A binder for this site on formate hydrogenlyase from Clostridia has to solve a mixed chemical problem. The surface sets a tryptophan, tyrosines and isoleucines among lysines, glutamates and histidines, spread over helices and strands. Covering the nonpolar groups takes water away from their charged neighbours, which then need either a partner or a route to solvent.

The target sequence is: MPGKVKFFKLSKRFVDKKDVPAEVEQLKYYALAIGHHIGIVDCLSPVMTMEEKDYLEWISKFPPGKIRRKLEGLTKWGEIEINREHVALLVSTLSQAFPSFLPEEKEWANCLLKLLHSIQKEPAIYVVVRLSEENSDYCRQ

The starting design is a 73-residue minibinder: EEELLKIIDEALKGVKLSPKVRRALTRVFLRRVKEKGIEEGKKFLKIIRENKEKFEKARDEDDFFEFLEELNQ

Here is the predicted structure of the unmutated complex.
Amino acid sequence: MPGKVKFFKLSKRFVDKKDVPAEVEQLKYYALAIGHHIGIVDCLSPVMTMEEKDYLEWISKFPPGKIRRKLEGLTKWGEIEINREHVALLVSTLSQAFPSFLPEEKEWANCLLKLLHSIQKEPAIYVVVRLSEENSDYCRQ
Amino acid sequence: EEELLKIIDEALKGVKLSPKVRRALTRVFLRRVKEKGIEEGKKFLKIIRENKEKFEKARDEDDFFEFLEELNQ
């Protein structure tokens, strides 16, 4: 089954406040722990979705370097985080590669640039990029 | 799955990882078990334990993934 790549916009404010109700604290625990609880992120609406092969083709147009290696690592690690530490280099990398992008890839790049601007304005915001399989449902059989 | 988390805890007893690294490690482990079986997951944990001083220096998932790549993982 071909995988899907999903980008999620998240905020540490929802999970780091000490006076958060117990049910929200449990969600924060599950978002930080893995396994069954990876599904909590899958219940959120992604800001963009693409086929794994289209993601890899897009990323292959990025110049070689740390950003390209990080984004390529998604297929090996299954999930990667983009936060404030990545903003400056990722914006520069996207701007440099932008003329080589296909029209749909330009739409993805613009979406990602908006996310990066959000992180720059509010460092509590971060992005999770996740590779999920189409058949990762709850076993309806 | 709860049993898989216990396997991580036992294998990494005495290994002090940052919360960000622990989350990344857990995701990689569970994915490897799902894709390649429990024995490959256990081999992964053994590599972490055998290199604990390196992984204890990892501050986040970027460091963790870089260290894994240095070990051909």

All structures and binding effects here are computed by a model, not measured.

The binder meets the target mainly through its second and fourth helices. On the second, T26 and L30 rest against target I34, and R27 pairs with target E79. On the fourth, E61 and D62 share target K70, while F65, L68 and E69 gather around target W77. Each mutant is made from the working design, the best one so far, and compared with it.

The first mutant swaps D to T at position 62, and predicted affinity is far lower. The aspartate forms a salt bridge with target K70 and a hydrogen bond with target H86, whereas the mutant cannot be placed reliably on the target. A neutral, branched threonine probably cannot serve those partners.

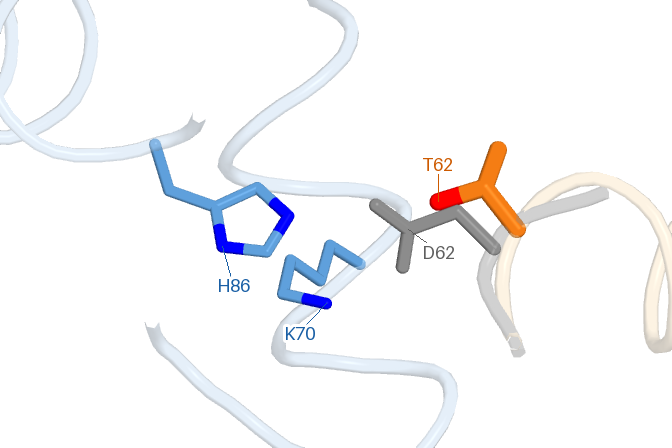
D to T at position 62, with the old side chain gray, the new one orange and target K70 and H86 blue. Here and below, any dashes link polar atoms that lie close in one sampled model; only those that persist from model to model count as bonds in the text.

Swapping T to F at position 26 together with F to M at position 65 gives a much poorer predicted binder. The original residues lie on target I34 and W77 respectively, and no dependable complex emerges without them. Either added bulk at 26 or the missing ring at 65 could be responsible.

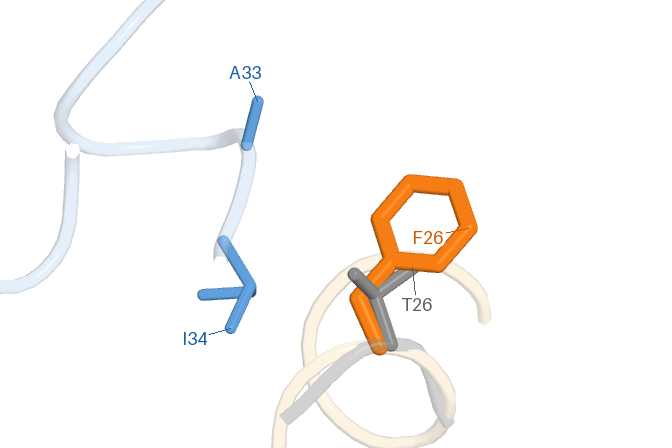
T to F at position 26, laid onto the earlier pose beside target A33 and I34.

With D to R at position 60 and F to V at position 65, the design ranks far lower. Binder D60 sits in a loop near target E85, so a positive charge looks reasonable, yet the binding mode becomes uncertain. Valine may be too short to cover target W77, though the swaps cannot be separated.

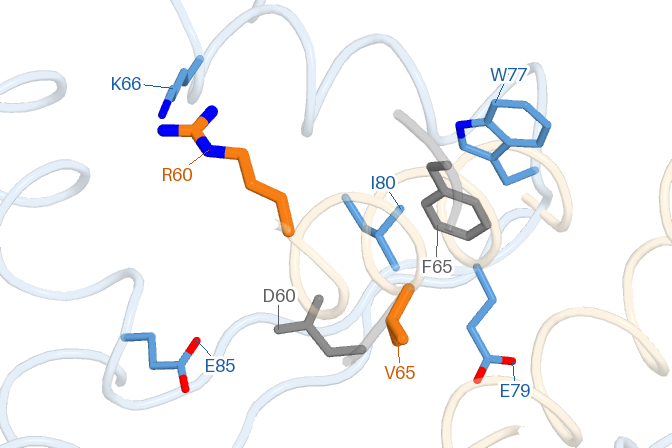
D to R at position 60 and F to V at position 65, overlaid on the earlier pose near target E85 and W77.

R to N at position 27 leaves predicted affinity about level. The salt bridge to target E79 becomes a hydrogen bond, and the asparagine leans against target H36. Binder R23 meanwhile pairs with target E81, which may compensate. The working design keeps its arginine.

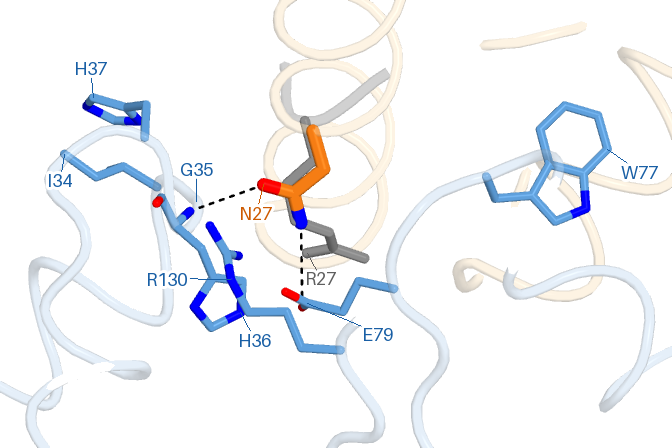
R to N at position 27, with target H36, H37 and E79.

D to F at position 60, on its own, is predicted to impair binding severely. It removes a like charge from beside target E85, but leaves no trustworthy arrangement of the two proteins. The contacts do not explain this; the aspartate might help shape the loop leading into the binder's fourth helix.

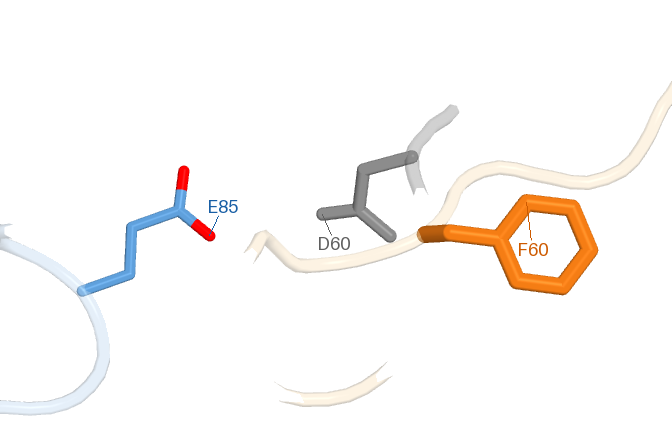
D to F at position 60, superimposed on the earlier pose next to target E85.

The mutant with E to D at position 69 ranks higher and becomes the working design. Aspartate keeps the contact with target W77 and adds a salt bridge to target K76. Since the charge is unchanged, the likely gain is geometric, with the shorter side chain holding its carboxylate where the lysine can reach it.

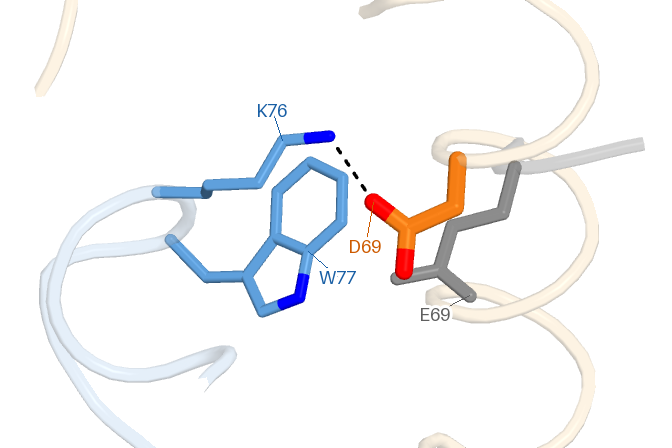
E to D at position 69, beside target K76 and W77.

The next mutant combines L to M at position 5, R to K at position 27, E to L at position 61 and F to W at position 65, and its predicted affinity is far lower. Binder L5 has no consistent partner at this stage, but R27 bridges to target E79, E61 engages target K70 and the backbone of target E81, and F65 lies on target W77. With those three altered, no clear docking survives, and no single swap can be blamed.

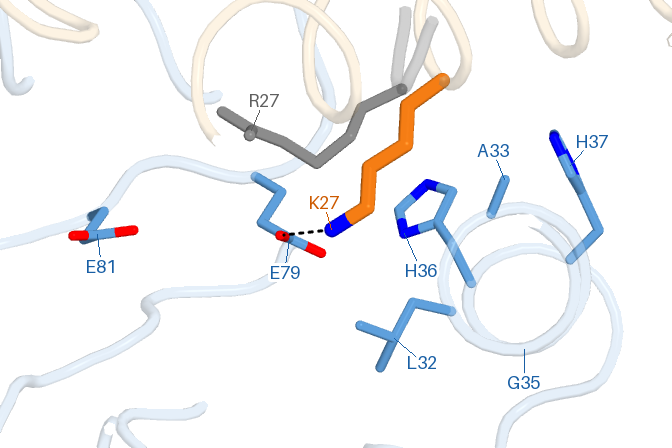
R to K at position 27, among target H36, H37 and E79.

R to F at position 23, V to W at position 28, R to I at position 31 and L to W at position 68 together make a much poorer predicted binder. Beforehand, binder R23 and V28 only graze target A33 and W77, while R31 and L68 sit against target G78 and W77. The mutant's placement is unresolved, but two new tryptophans could well overcrowd the target's own.

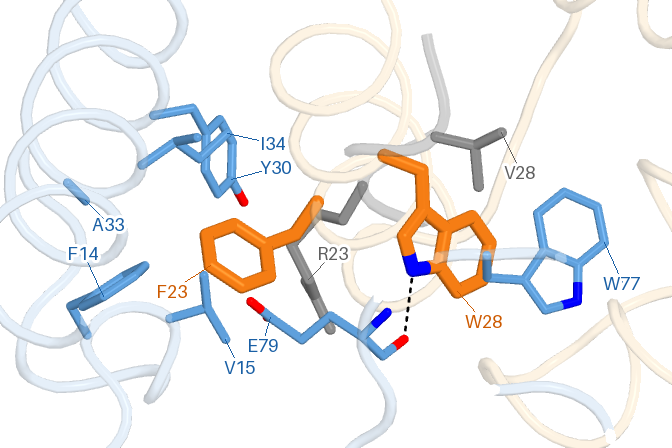
R to F at position 23 and V to W at position 28, with target A33, I34 and W77.

A mutant carrying L to N at position 30, D to L at position 62, F to W at position 65 and D to T at position 69 ranks far lower. It removes the acids that pair with target K70 and K76, makes a nonpolar contact with target I38 polar, and enlarges the ring against target W77. Any of these could explain why no convincing complex is found.

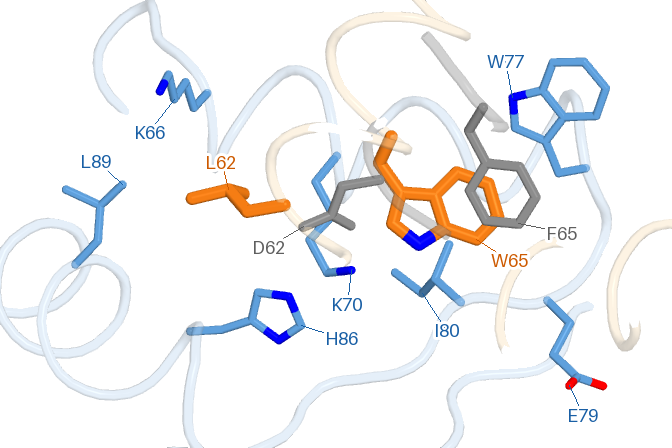
F to W at position 65 and D to L at position 62, near target K70, W77 and H86.

R to Y at position 23 with E to R at position 35 is predicted to improve binding, and both swaps are carried forward. Where binder R23 only brushes target A33, the tyrosine settles against target Y29 and A33. Further along the second helix, R35 forms a salt bridge with target E133, where the glutamate has no stable partner. Binder R27 and R31 also gain hydrogen bonds to the target backbone at E79 and K76. Aromatic packing and better charge matching may both contribute.

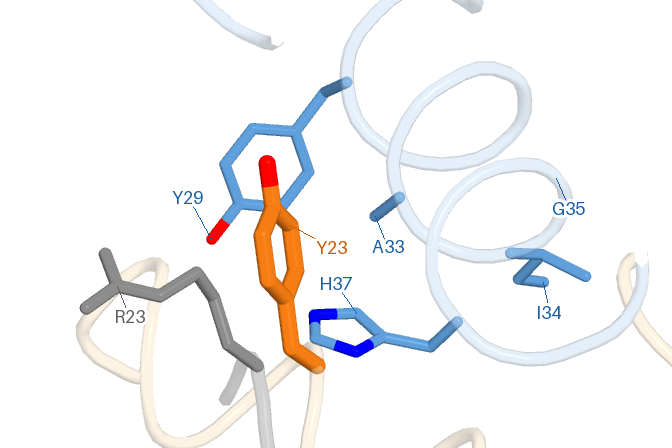
R to Y at position 23, with target Y29, A33 and I34.

Predicted affinity is far lower after R to E at position 27. The glutamate hydrogen bonds to target H36, but puts a negative charge beside target E79, the arginine's former partner. Despite new contacts from binder P19, K20 and Y23, binder L30 loses target I34 and R31 loses target K76 and W77. Since neutral asparagine is tolerated in the starting design, repulsion is a likelier cause than the missing salt bridge alone.

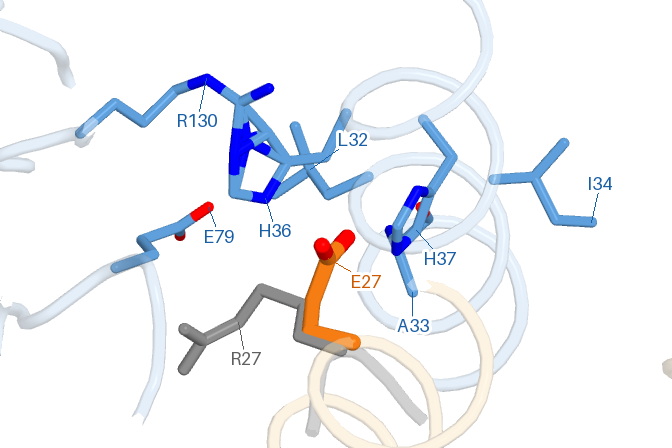
R to E at position 27, near target H36, E79 and R130.

Combining L to Y at position 30, K to H at position 34, E to I at position 61 and D to Y at position 62 sends the design far lower in rank. Binder K34 has no regular partner and L30 touches target I34, but E61 and D62 are the acids holding target K70. Their loss plausibly explains the lack of a well-defined complex, in keeping with the single swap at 62.

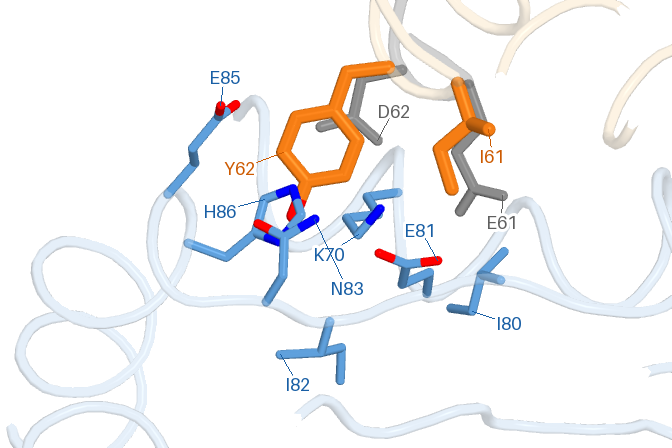
D to Y at position 62 and E to I at position 61, laid onto the earlier pose by target K70, E81 and H86.

K to R at position 6, R to F at position 31, K to R at position 36 and E to Q at position 61 yield a better predicted binder, which becomes the working design. Neither new arginine holds a lasting target contact. Binder F31 gives up a backbone hydrogen bond to target K76 but nestles against target K76, W77, G78 and L131. Binder Q61 keeps its packing against target I80 and E81 and its hydrogen bond to the E81 backbone, shedding both the K70 salt bridge and the like-charge encounter with E81. The ring and the amide are the probable contributors, though neither is tested alone.

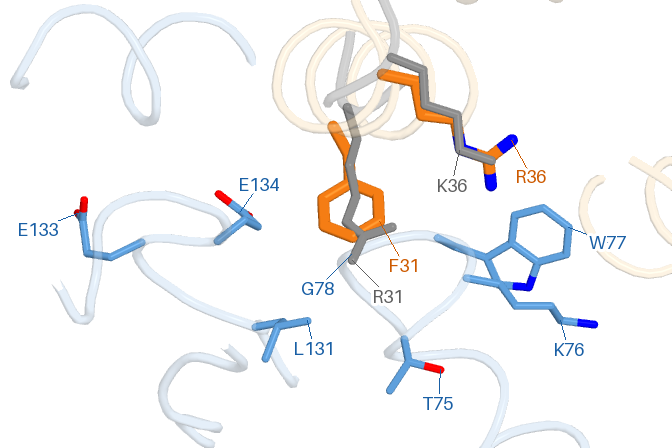
R to F at position 31 and K to R at position 36, with target K76, W77, G78 and L131.

T to M at position 26 plus L to M at position 68 makes no appreciable difference to the ranking, and neither is kept. Position 26 trades glancing contact with target Y30 and A33 for an equally light one with I38. Binder M68 lies on target W77 as leucine does, suggesting that either nonpolar chain will serve.

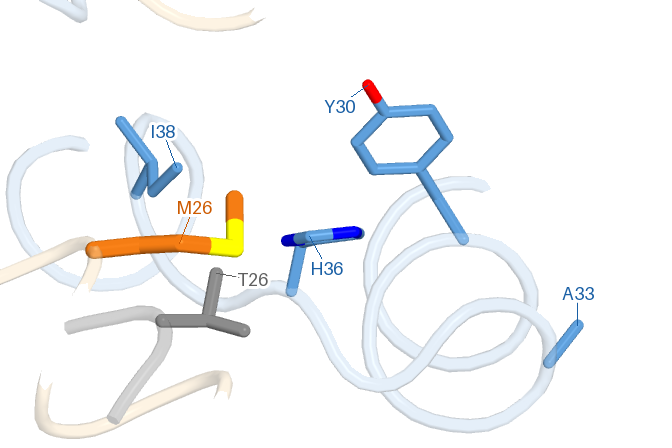
T to M at position 26, near target Y30, A33 and I38.

Predicted affinity is lower for E to H at position 1, Y to K at position 23, R to M at position 27 and V to L at position 28. Binder Y23 by now spans target Y29, L32, A33 and E79 and hydrogen bonds to E79 and R130, whereas lysine merely skims target E81 and Y126. Binder M27 still touches target E79 but cannot pair with its charge. Position 28 stays on target W77 and position 1 has little to lose, so suspicion falls on 23 and 27.

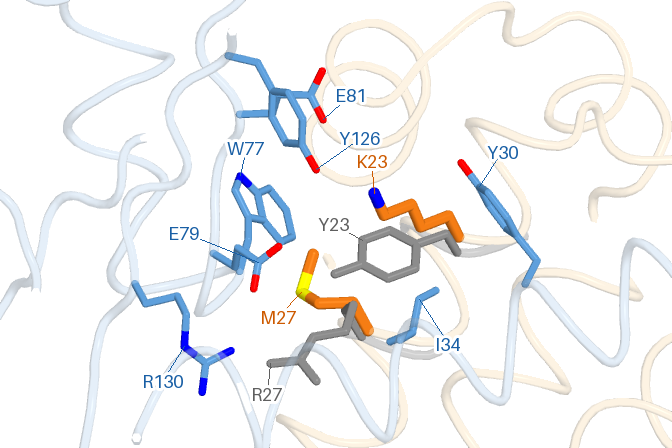
Y to K at position 23 and R to M at position 27, with target E79, E81, Y126 and R130.

F to M at position 65 with Q to G at position 73 is predicted to impair binding greatly. Methionine still reaches target W77 and adds I80, while glycine loses only a faint touch on W77. Elsewhere, binder Q61 stops packing against target E81 and binder K34 meets target Y138. These modest shifts hardly explain so large a drop, though a rigid ring may suit the target's indole better than a flexible chain.

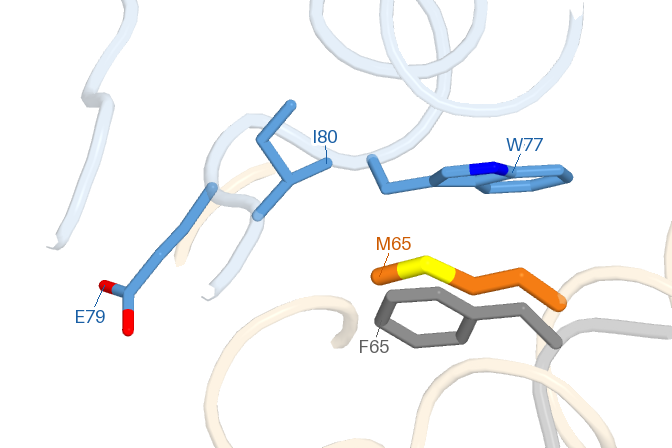
F to M at position 65, beside target W77, E79 and I80.

The mutant with L to V at position 5, F to H at position 31, D to F at position 62 and F to M at position 65 ranks far lower. In the working design, L5 rests on target Y30 and I34, both phenylalanines touch target W77, and D62 links target K70 and H86. The mutant has no reliable bound position, perhaps because it disturbs nonpolar and polar contacts at once.

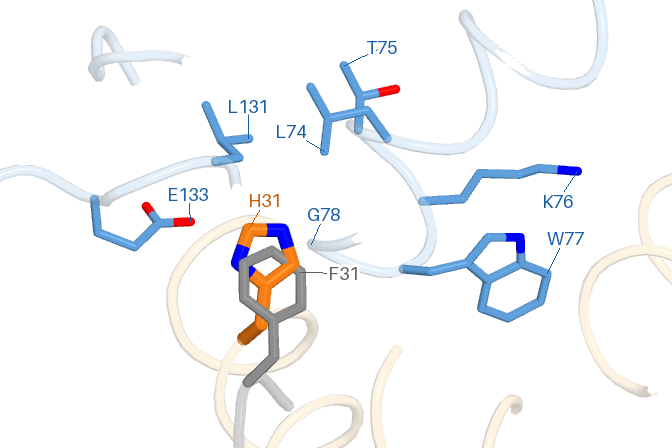
F to H at position 31, among target K76, W77, G78 and L131.

K to F at position 20 with K to S at position 34 gives a poorer predicted binder. The phenylalanine removes a like charge near target K12 and lies against target Y29, while serine loses light contacts with target E133 and S136. That looks a fair trade, so the contacts leave the result unexplained.

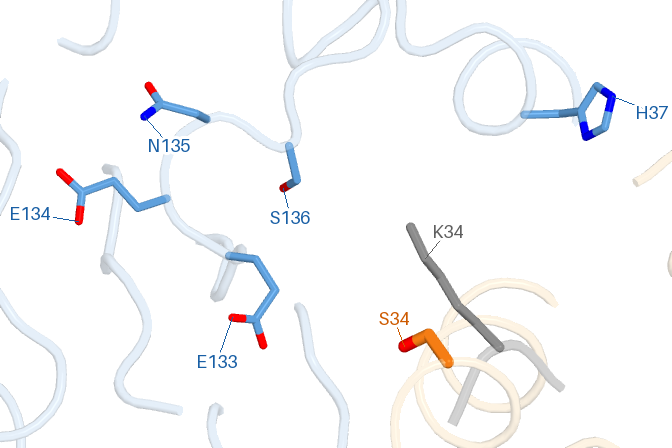
K to S at position 34, near target H37, E133 and S136.

The best design overall is therefore the working design carrying R6, Y23, F31, R35, R36, Q61 and D69. It ranks far higher than the start, and its interface is predicted with confidence.

Its sequence is: EEELLRIIDEALKGVKLSPKVRYALTRVFLFRVKRRGIEEGKKFLKIIRENKEKFEKARDQDDFFEFLDELNQ

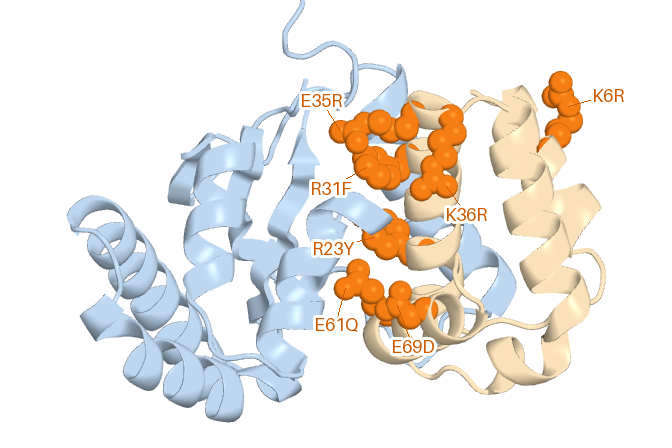
The final complex, with the target pale blue, the binder pale orange and side chains that differ from the start as orange spheres.

For this target, the predictions favor a binder that surrounds target W77 with nonpolar side chains, here V28, F31, F65 and L68, and offers short acids to the nearby lysines. Aspartate at 62, facing target K70 and H86, and aspartate at 69, facing target K76, are each supported by a single swap. Tyrosine at 23 against the target helix bearing Y29, phenylalanine at 31 and glutamine at 61 on the backbone of target E81 are favored as parts of combined swaps. So is arginine at 35, although its salt bridge does not persist in the final interface. Position 27 suits arginine, or apparently a neutral amide, opposite target E79, and positions 26 and 68 tolerate methionine.

The predictions disfavor an acid at 27, the loss of aspartate at 62 and phenylalanine in place of aspartate at 60. Every mutant that replaces binder F65 also ranks far lower, so although that position is never changed alone, keeping its ring against target W77 is the safer choice.